# Mutational analysis of a nanobody designed against a *Pseudoduganella aquatica* protein

Target, a putative addiction module antidote protein: MKIQLTEWDGSRYLQTREDVGLYLTACFTEGGSDAALLAQALDDIARSSGLAQLARESGIDAHELAQSLSPGGHPSFEAVLKLVNMLGLQFRIEPCAA

Starting binder, a 125-residue nanobody (VHH): QVQLVESGGGSVQAGGSLRLSCAASGQTSGILILGWFRQAPGKEREGVAALPTGSDNTYYADSVKGRFTVSLDNAKNTVYLQMNSLKPEDTALYYCAALAIVRGSDGSYRLYAYWGQGTQVTVSA

Here is the predicted structure of the unmutated complex.
Amino acid sequence: MKIQLTEWDGSRYLQTREDVGLYLTACFTEGGSDAALLAQALDDIARSSGLAQLARESGIDAHELAQSLSPGGHPSFEAVLKLVNMLGLQFRIEPCAA
Amino acid sequence: QVQLVESGGGSVQAGGSLRLSCAASGQTSGILILGWFRQAPGKEREGVAALPTGSDNTYYADSVKGRFTVSLDNAKNTVYLQMNSLKPEDTALYYCAALAIVRGSDGSYRLYAYWGQGTQVTVSA
Repeated sequence: MKIQLTEWDGSRYLQTREDVGLYLTACFTEGGSDAALLAQALDDIARSSGLAQLARESGIDAHELAQSLSPGGHPSFEAVLKLVNMLGLQFRIEPCAA
Repeated sequence: QVQLVESGGGSVQAGGSLRLSCAASGQTSGILILGWFRQAPGKEREGVAALPTGSDNTYYADSVKGRFTVSLDNAKNTVYLQMNSLKPEDTALYYCAALAIVRGSDGSYRLYAYWGQGTQVTVSA
């Protein structure tokens, strides 16, 4: 399938921890609570140099952090929460927009 | 659905300049990354420059650093590629591309890549 997601590898463009944070935020803002979209986004993040930077600056093994976000395509909520906290972000539960 | 409309391609002599434009329309609020790719005859398509929306951190291929500048006008959903000091090696079909969150036919949200038709840039020695 030449038009699949592999045609453009988004992970190459997530070069800093700020890029990772903006990418993740946009997926929640624009994609709602869609679990499959989040899994795609986390796979891109896991392969990015931006996540490697985040891991290094946080004193965490980059390979281990990356594997936690893409374990067979089903990351745990614990892994997502850890990432969100490491990025200096937090979840808020709000009613869906209109 | 995201639509990309390119303009600005053409022929110039080496050392010259061109400015490419790409206007995005459709579900543009879901665009995460906008950028430019190129494909020369007999070569693989390569990324030239890209900008995550909302970020100042720009990607450039090594072969164009210092000569090309990508910029984004968020109000117009338009990405630009200013190409200076052009070389014959820059001759290629240049594509605008967007990585965007869109709602699929099954109602779920997915990341999709969208491409313009390509605009030819020819640089003569």

The site comprised the target's N-terminal segment and the helices that follow it. In the starting model, target Trp8 was surrounded by binder Ile33, Phe37, Ala97, Leu99 and Ala113, and target Tyr13 by binder Ile33, Ala50 and Tyr59. The binder's CDR2 loop hydrogen-bonded to target Asp19 through Ser55 and Asn57, while CDR3 residues Ile101, Tyr109 and Leu111 gathered around target Leu37.

Residues are numbered sequentially along each chain, not by an antibody scheme, and belong to the binder unless assigned to the target. All structures and mutational effects were computed, and none was measured experimentally. Each candidate was made from, and compared with, the best design up to that point, termed the reference.

## 1. S55R+Y59E

Predicted binding worsened greatly with S55R+Y59E. In the reference CDR2, Ser55 hydrogen-bonded to target Asp19, and Tyr59 hydrogen-bonded to target Arg12 while resting against target Tyr13. Although the new charges were nominally complementary to target Asp19 and Arg12, the candidate could not be placed reliably. Charge matching may not have compensated for the altered shapes, but neither mutation was isolated.

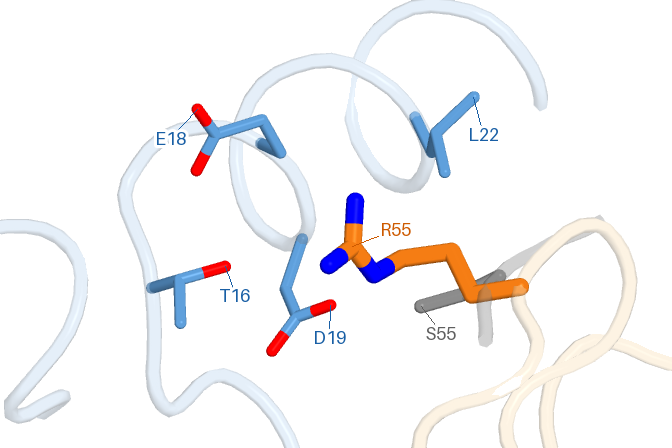
S55R near target Thr16, Glu18, Asp19 and Leu22, with the old side chain in gray, the new one in orange and target residues in blue. These views use one predicted model apiece and draw its polar contacts as dashes; a bond that most other predictions lack is treated as absent in the text.

## 2. S29N

The S29N variant was predicted to associate about as readily as the reference. Ser29 in CDR1 hydrogen-bonded to target Glu30, whereas asparagine only grazed it. That bond probably contributed little, as is common where water can replace a polar partner. The mutation was not retained.

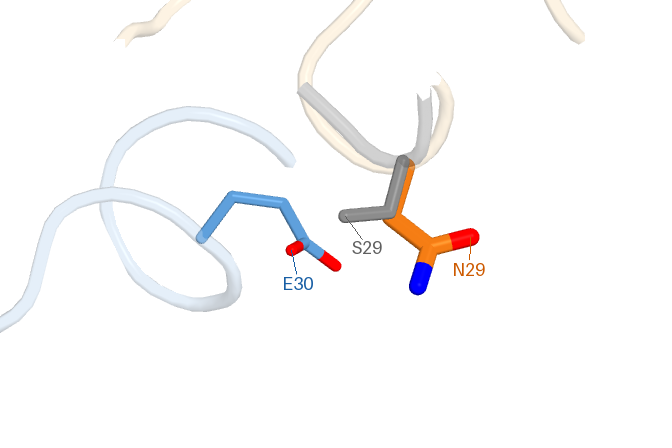
S29N beside target Glu30.

## 3. Y59I+L111S

Following Y59I+L111S, the modelled complex was less stable. Isoleucine lacked the hydroxyl and ring that Tyr59 presented to target Arg12 and Tyr13. In CDR3, Leu111 had lain against target Leu37 and Gln40, with a backbone hydrogen bond to the latter, and serine offered much less nonpolar surface. No dependable pose emerged, so poorer packing at either position remained an inference.

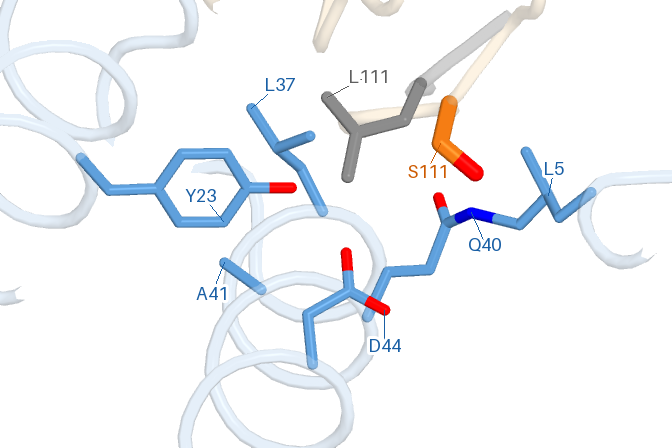
L111S, with the variant superimposed on the earlier design's pose, near target Leu37, Gln40, Ala41 and Asp44.

## 4. L34Y+P52E

Computed engagement of the target by the L34Y+P52E variant waned sharply. Leu34 in CDR1 had made no persistent target contact, and Pro52 in CDR2 only brushed target Tyr13 and Asp19. The candidate's binding geometry was uncertain. Tyrosine might have disturbed the nanobody's own packing, or glutamate might have been repelled by target Asp19.

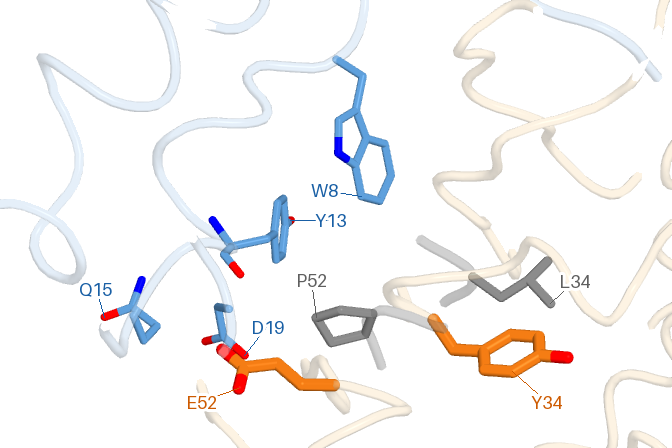
P52E and L34Y with target Trp8, Tyr13, Gln15 and Asp19.

## 5. A113L

With A113L, the binder was expected to hold the target more loosely. Ala113 in CDR3 sat against target Trp8, and leucine kept that contact while also reaching target Leu5. The contacts alone did not explain the decline, although a larger side chain may have crowded the tryptophan.

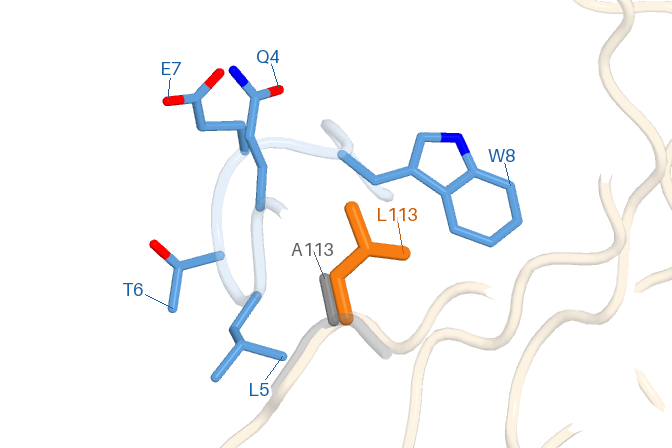
A113L alongside target residues Gln4 to Trp8.

## 6. I101L

I101L worsened predicted binding. Ile101 in CDR3 fitted against target Cys27, Glu30 and Leu37, but the leucine variant yielded no trustworthy arrangement. Because these side chains are isomers, the result suggested that the position of the branch mattered here, beyond hydrophobicity.

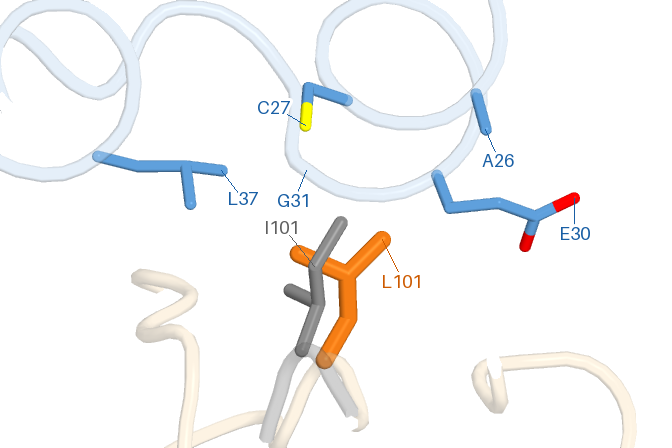
I101L among target Ala26, Cys27, Glu30, Gly31 and Leu37.

## 7. Y109S

The Y109S variant was predicted to associate more readily than the reference. Like Tyr109 in CDR3, serine contacted target Gly31, Asp34 and Leu37 and made a backbone hydrogen bond to Asp34. It also hydrogen-bonded to the backbone of target Gly31. Elsewhere, Leu32, Ile33 and Ile101 gained contacts with target Ala26, Tyr23 and Gly31, respectively, while Arg110 lost its salt bridge to target Asp34. The smaller residue may have let the binder settle closer. Y109S was carried forward.

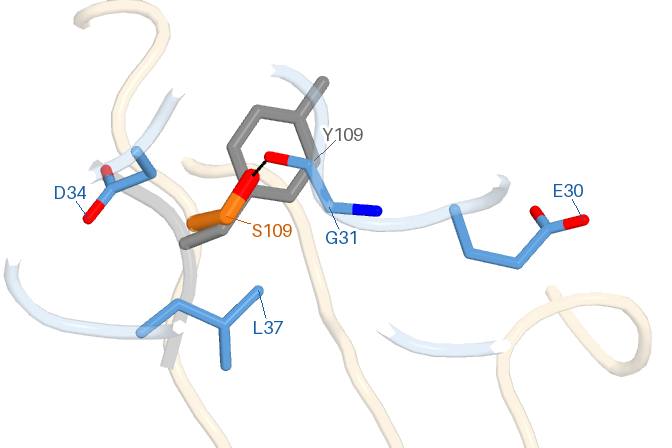
Y109S with target Glu30, Gly31, Asp34 and Leu37.

## 8. P52Y

After P52Y, the computed complex was far less stable than the Y109S reference. Proline had lightly touched target Tyr13 and Asp19, and tyrosine merely skimmed Asp19. Hydrogen bonds from Ser55 to target Asp19 and from Ser29 to target Glu30 disappeared, as did the contact of Ile33 with target Tyr23. The bulky ring plausibly displaced the surrounding loops.

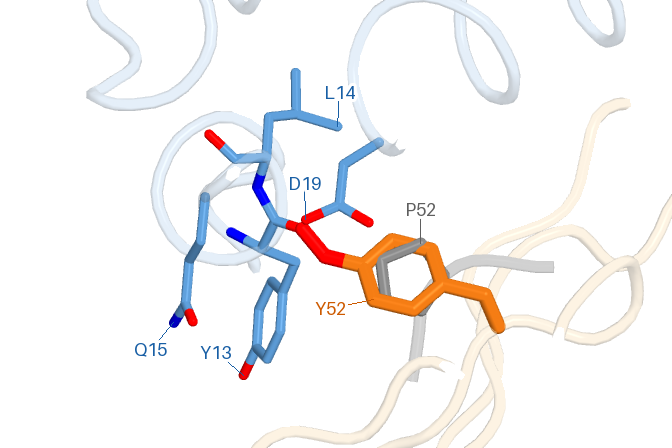
P52Y near target Tyr13, Leu14, Gln15 and Asp19.

## 9. R110I+A113F

Modelled engagement by the R110I+A113F variant fell steeply. In the reference CDR3, Arg110 made only marginal contact with target Leu37, and Ala113 adjoined target Trp8. The candidate had no well-defined pose. Crowding by phenylalanine would agree with the A113L result, although removal of the arginine could also have contributed.

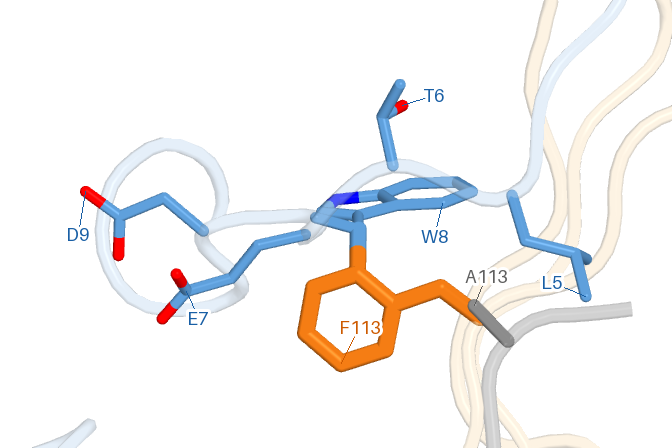
A113F alongside target residues Leu5 to Asp9.

## 10. S55M

With S55M, the nanobody was predicted to bind much more loosely. Methionine exchanged the serine's hydrogen bond to target Asp19 for packing against target Leu22. Leu32, Ile33 and Tyr59 also lost contacts with target Ala26, Tyr23 and Gln15, respectively. The new hydrophobic contact was apparently a poor substitute for a short polar link.

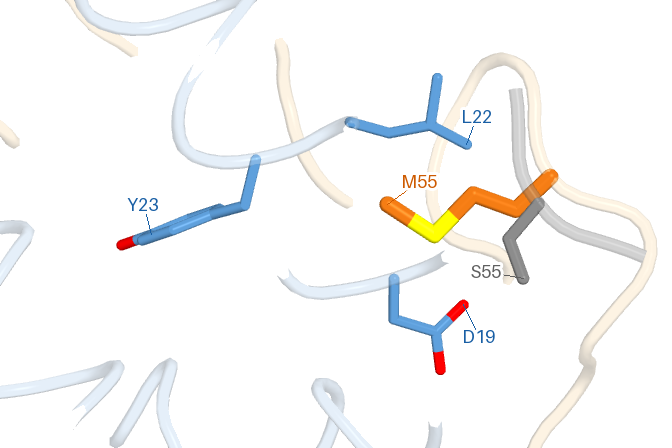
S55M with target Asp19, Leu22 and Tyr23.

## 11. L99E

Predicted binding improved with L99E. Leu99 in CDR3 lay against target Trp8 and Tyr23, and glutamate preserved this packing while hydrogen-bonding to both. A carboxylate can accept bonds from the indole NH and phenolic hydroxyl of these aromatic residues, which seemingly outweighed the nearby negative charge of target Asp44. L99E joined Y109S in the reference.

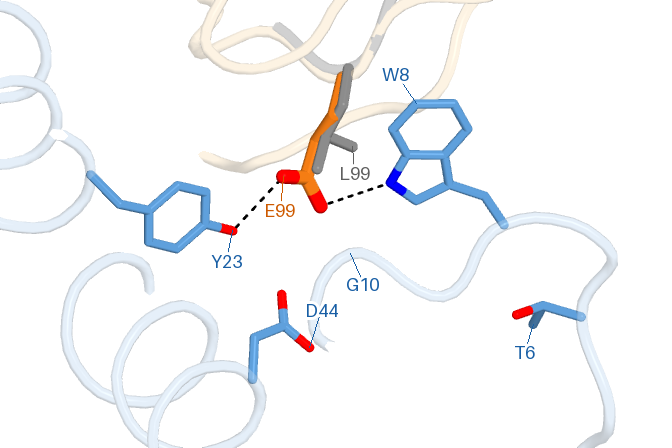
L99E among target Thr6, Trp8, Gly10, Tyr23 and Asp44.

## 12. S55Y

The S55Y variant was computed to associate far less readily than the reference. Like methionine, tyrosine reached target Leu22 but gave up the hydrogen bond to target Asp19, and Ile33 separated from target Gly10 and Tyr23. Its hydroxyl probably lay too far from the backbone to stand in for that of serine.

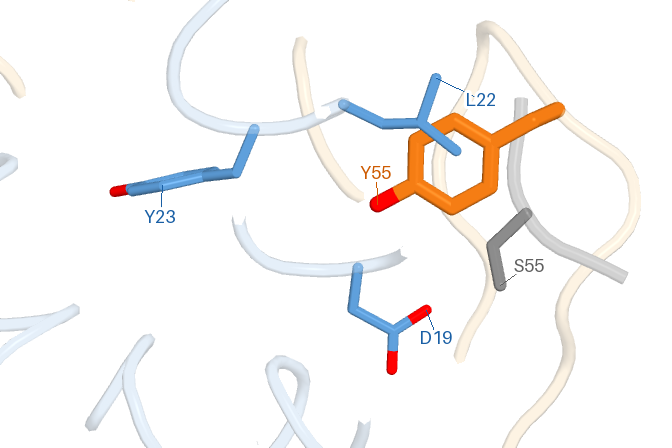
S55Y with target Asp19, Leu22 and Tyr23.

## 13. S29N

Following S29N, now in the L99E+Y109S background, the modelled complex was about equally stable. The hydrogen bond to target Glu30 again gave way to a glancing contact, supporting the view that it was dispensable. Ser29 stayed in the reference.

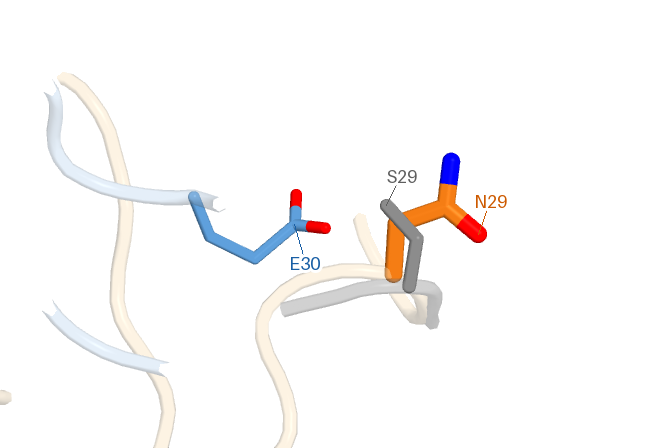
S29N next to target Glu30.

## 14. P52Y

When P52Y was added to the L99E+Y109S reference, predicted engagement waned markedly. Unlike the lightly touching proline, tyrosine here packed against target Tyr13, Leu14 and Asp19 and hydrogen-bonded to the Tyr13 backbone. However, Ser55 lost its bond to target Asp19, and Ile33 lost contact with target Gly10 and Tyr23. The local gains seemed to come at the expense of more valuable interactions.

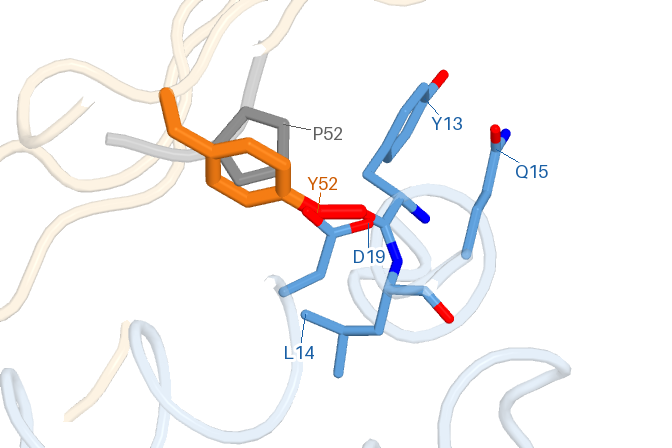
P52Y with target Tyr13, Leu14, Gln15 and Asp19.

## 15. D56G+A100S

With D56G+A100S, the nanobody was expected to bind more tightly. Asp56 in CDR2 had sat near the similarly charged target Glu18. Glycine made no lasting contact, but Asn57 gained a hydrogen bond to target Glu18, and Ser55 now packed against target Glu18 and Asp19. Position 100 in CDR3 had no consistent target contact before or after. Relief of repulsion was a plausible explanation, though neither mutation was tested alone. Both entered the reference.

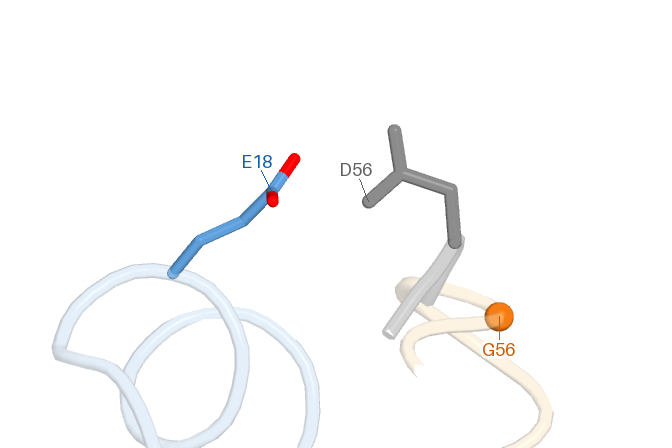
D56G beside target Glu18.

## 16. E99V

E99V greatly worsened computed binding. Valine still touched target Trp8 but lost the glutamate's hydrogen bonds to target Trp8 and Tyr23, along with its packing against Tyr23. Neither removing the charge near target Asp44 nor a new contact between Tyr114 and target Ile3 made up for this. As with L99E, the result pointed to the value of reach and hydrogen bonding here.

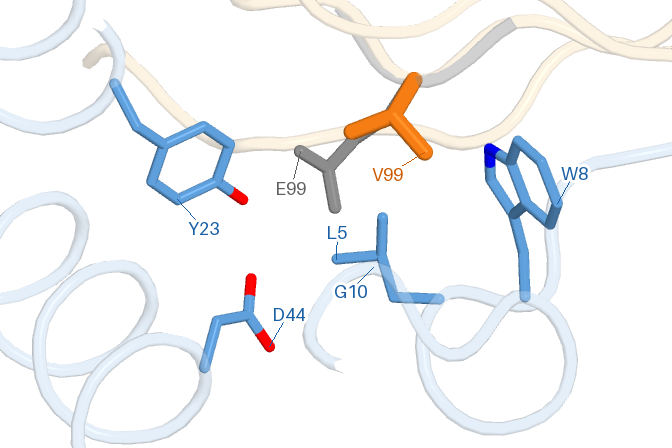
E99V among target Leu5, Trp8, Gly10, Tyr23 and Asp44.

## 17. Y59V+I101M

The Y59V+I101M variant was predicted to associate much less readily than the reference. Valine retained the tyrosine's contacts with target Tyr13 and Gln15. Methionine stayed against target Glu30 and Leu37 but traded target Gly31 for Cys27. Elsewhere, Ile33 parted from target Gly10 and Tyr23, and Ser55 from target Glu18. This suggested a wider shift in fit, which could not be assigned to either mutation.

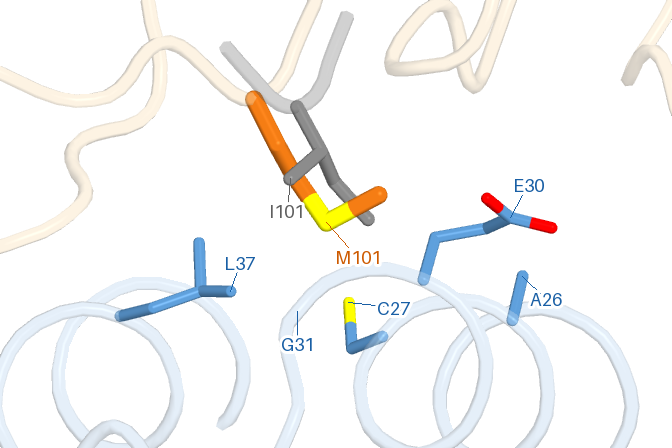
I101M among target Ala26, Cys27, Glu30, Gly31 and Leu37.

## 18. S109T

After S109T, the predicted stability of the complex was essentially unchanged. In this reference, Ser109 touched target Asp34 and Leu37, with a backbone hydrogen bond to Asp34. Threonine kept that bond and the Leu37 contact, moved its other packing to target Gly31 and hydrogen-bonded to the Gly31 backbone. Either small hydroxyl residue appeared suitable, and serine was retained.

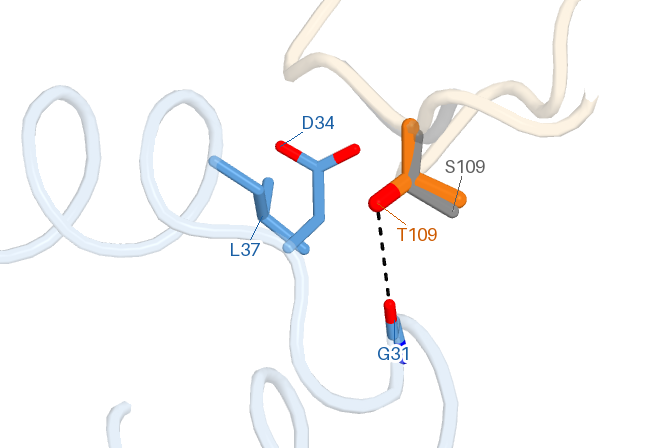
S109T with target Gly31, Asp34 and Leu37.

## 19. I33V+P52Q

Modelled engagement by the I33V+P52Q variant weakened. In CDR1, the shorter valine kept contact with target Trp8 and Tyr13 but not Gly10 or Tyr23. Pro52 had rested on target Asp19, whereas glutamine only grazed target Tyr13, Asp19 and Leu22. Ser55 lost its packing on target Glu18 and Asp19 and its bond to the latter. These losses, not separable by mutation, apparently outweighed a new hydrogen bond from Tyr59 to target Asp19 and a Leu111 contact with target Ala41.

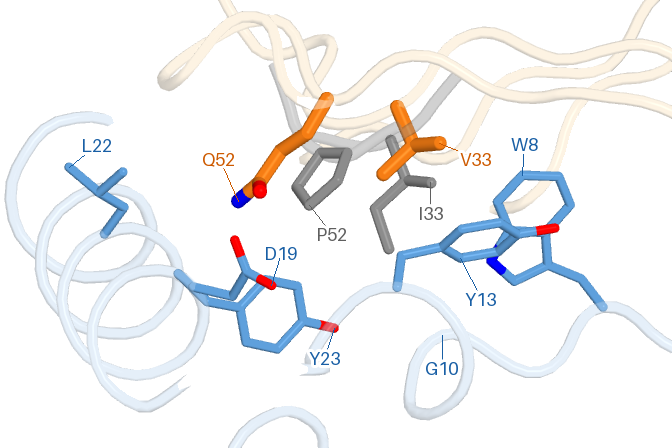
I33V and P52Q with target Trp8, Gly10, Tyr13, Asp19, Leu22 and Tyr23.

## Final design and target preferences

The best design was candidate 15, which carried D56G+L99E+A100S+Y109S and was predicted to bind far better than the starting nanobody, with a confidently modelled interface.

Final sequence: QVQLVESGGGSVQAGGSLRLSCAASGQTSGILILGWFRQAPGKEREGVAALPTGSGNTYYADSVKGRFTVSLDNAKNTVYLQMNSLKPEDTALYYCAAESIVRGSDGSSRLYAYWGQGTQVTVSA

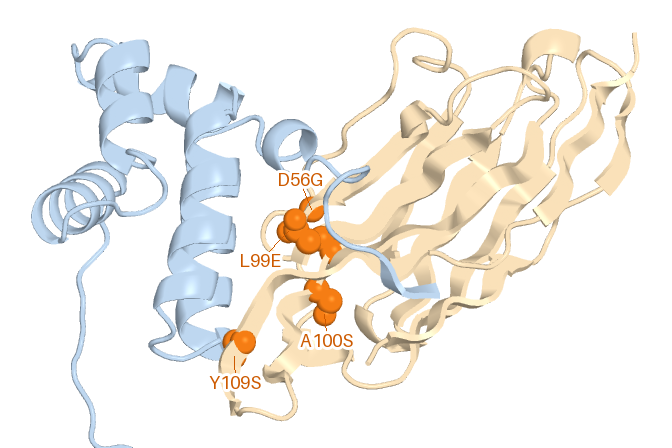
The whole final complex, with the target in pale blue, the binder in pale orange and side chains that differ from the start as orange spheres.

The predictions favored a binder that enclosed target Trp8, Tyr13 and Tyr23 with closely fitting side chains, including Leu32, Ile33, Phe37, Tyr59 and the alanines at 50, 97 and 113. Within this largely nonpolar patch, position 99 did best as glutamate, which both packed and hydrogen-bonded. Facing target Glu18 and Asp19, the preferred CDR2 had Pro52, the small hydrogen-bond donors Ser55 and Asn57, and an uncharged Gly56, the last introduced only together with Ser100. Around target Leu37, the models favored Ile101, Leu111 and serine or threonine at 109. The final model also paired Arg45 with target Glu7 and laid residues 112 to 115 along target Met1 to Ile3, although the contribution of these contacts was not isolated.

The predictions disfavored bulky residues at 52, 55 and 113, aliphatic residues in place of Glu99, and leucine at 101. Replacements of Tyr59 also fared poorly, though always alongside another mutation, while position 29 accepted serine or asparagine. Overall, the models favored preserving the Ser55 bond to target Asp19 and the packing around Ile33 over gaining contacts through larger side chains.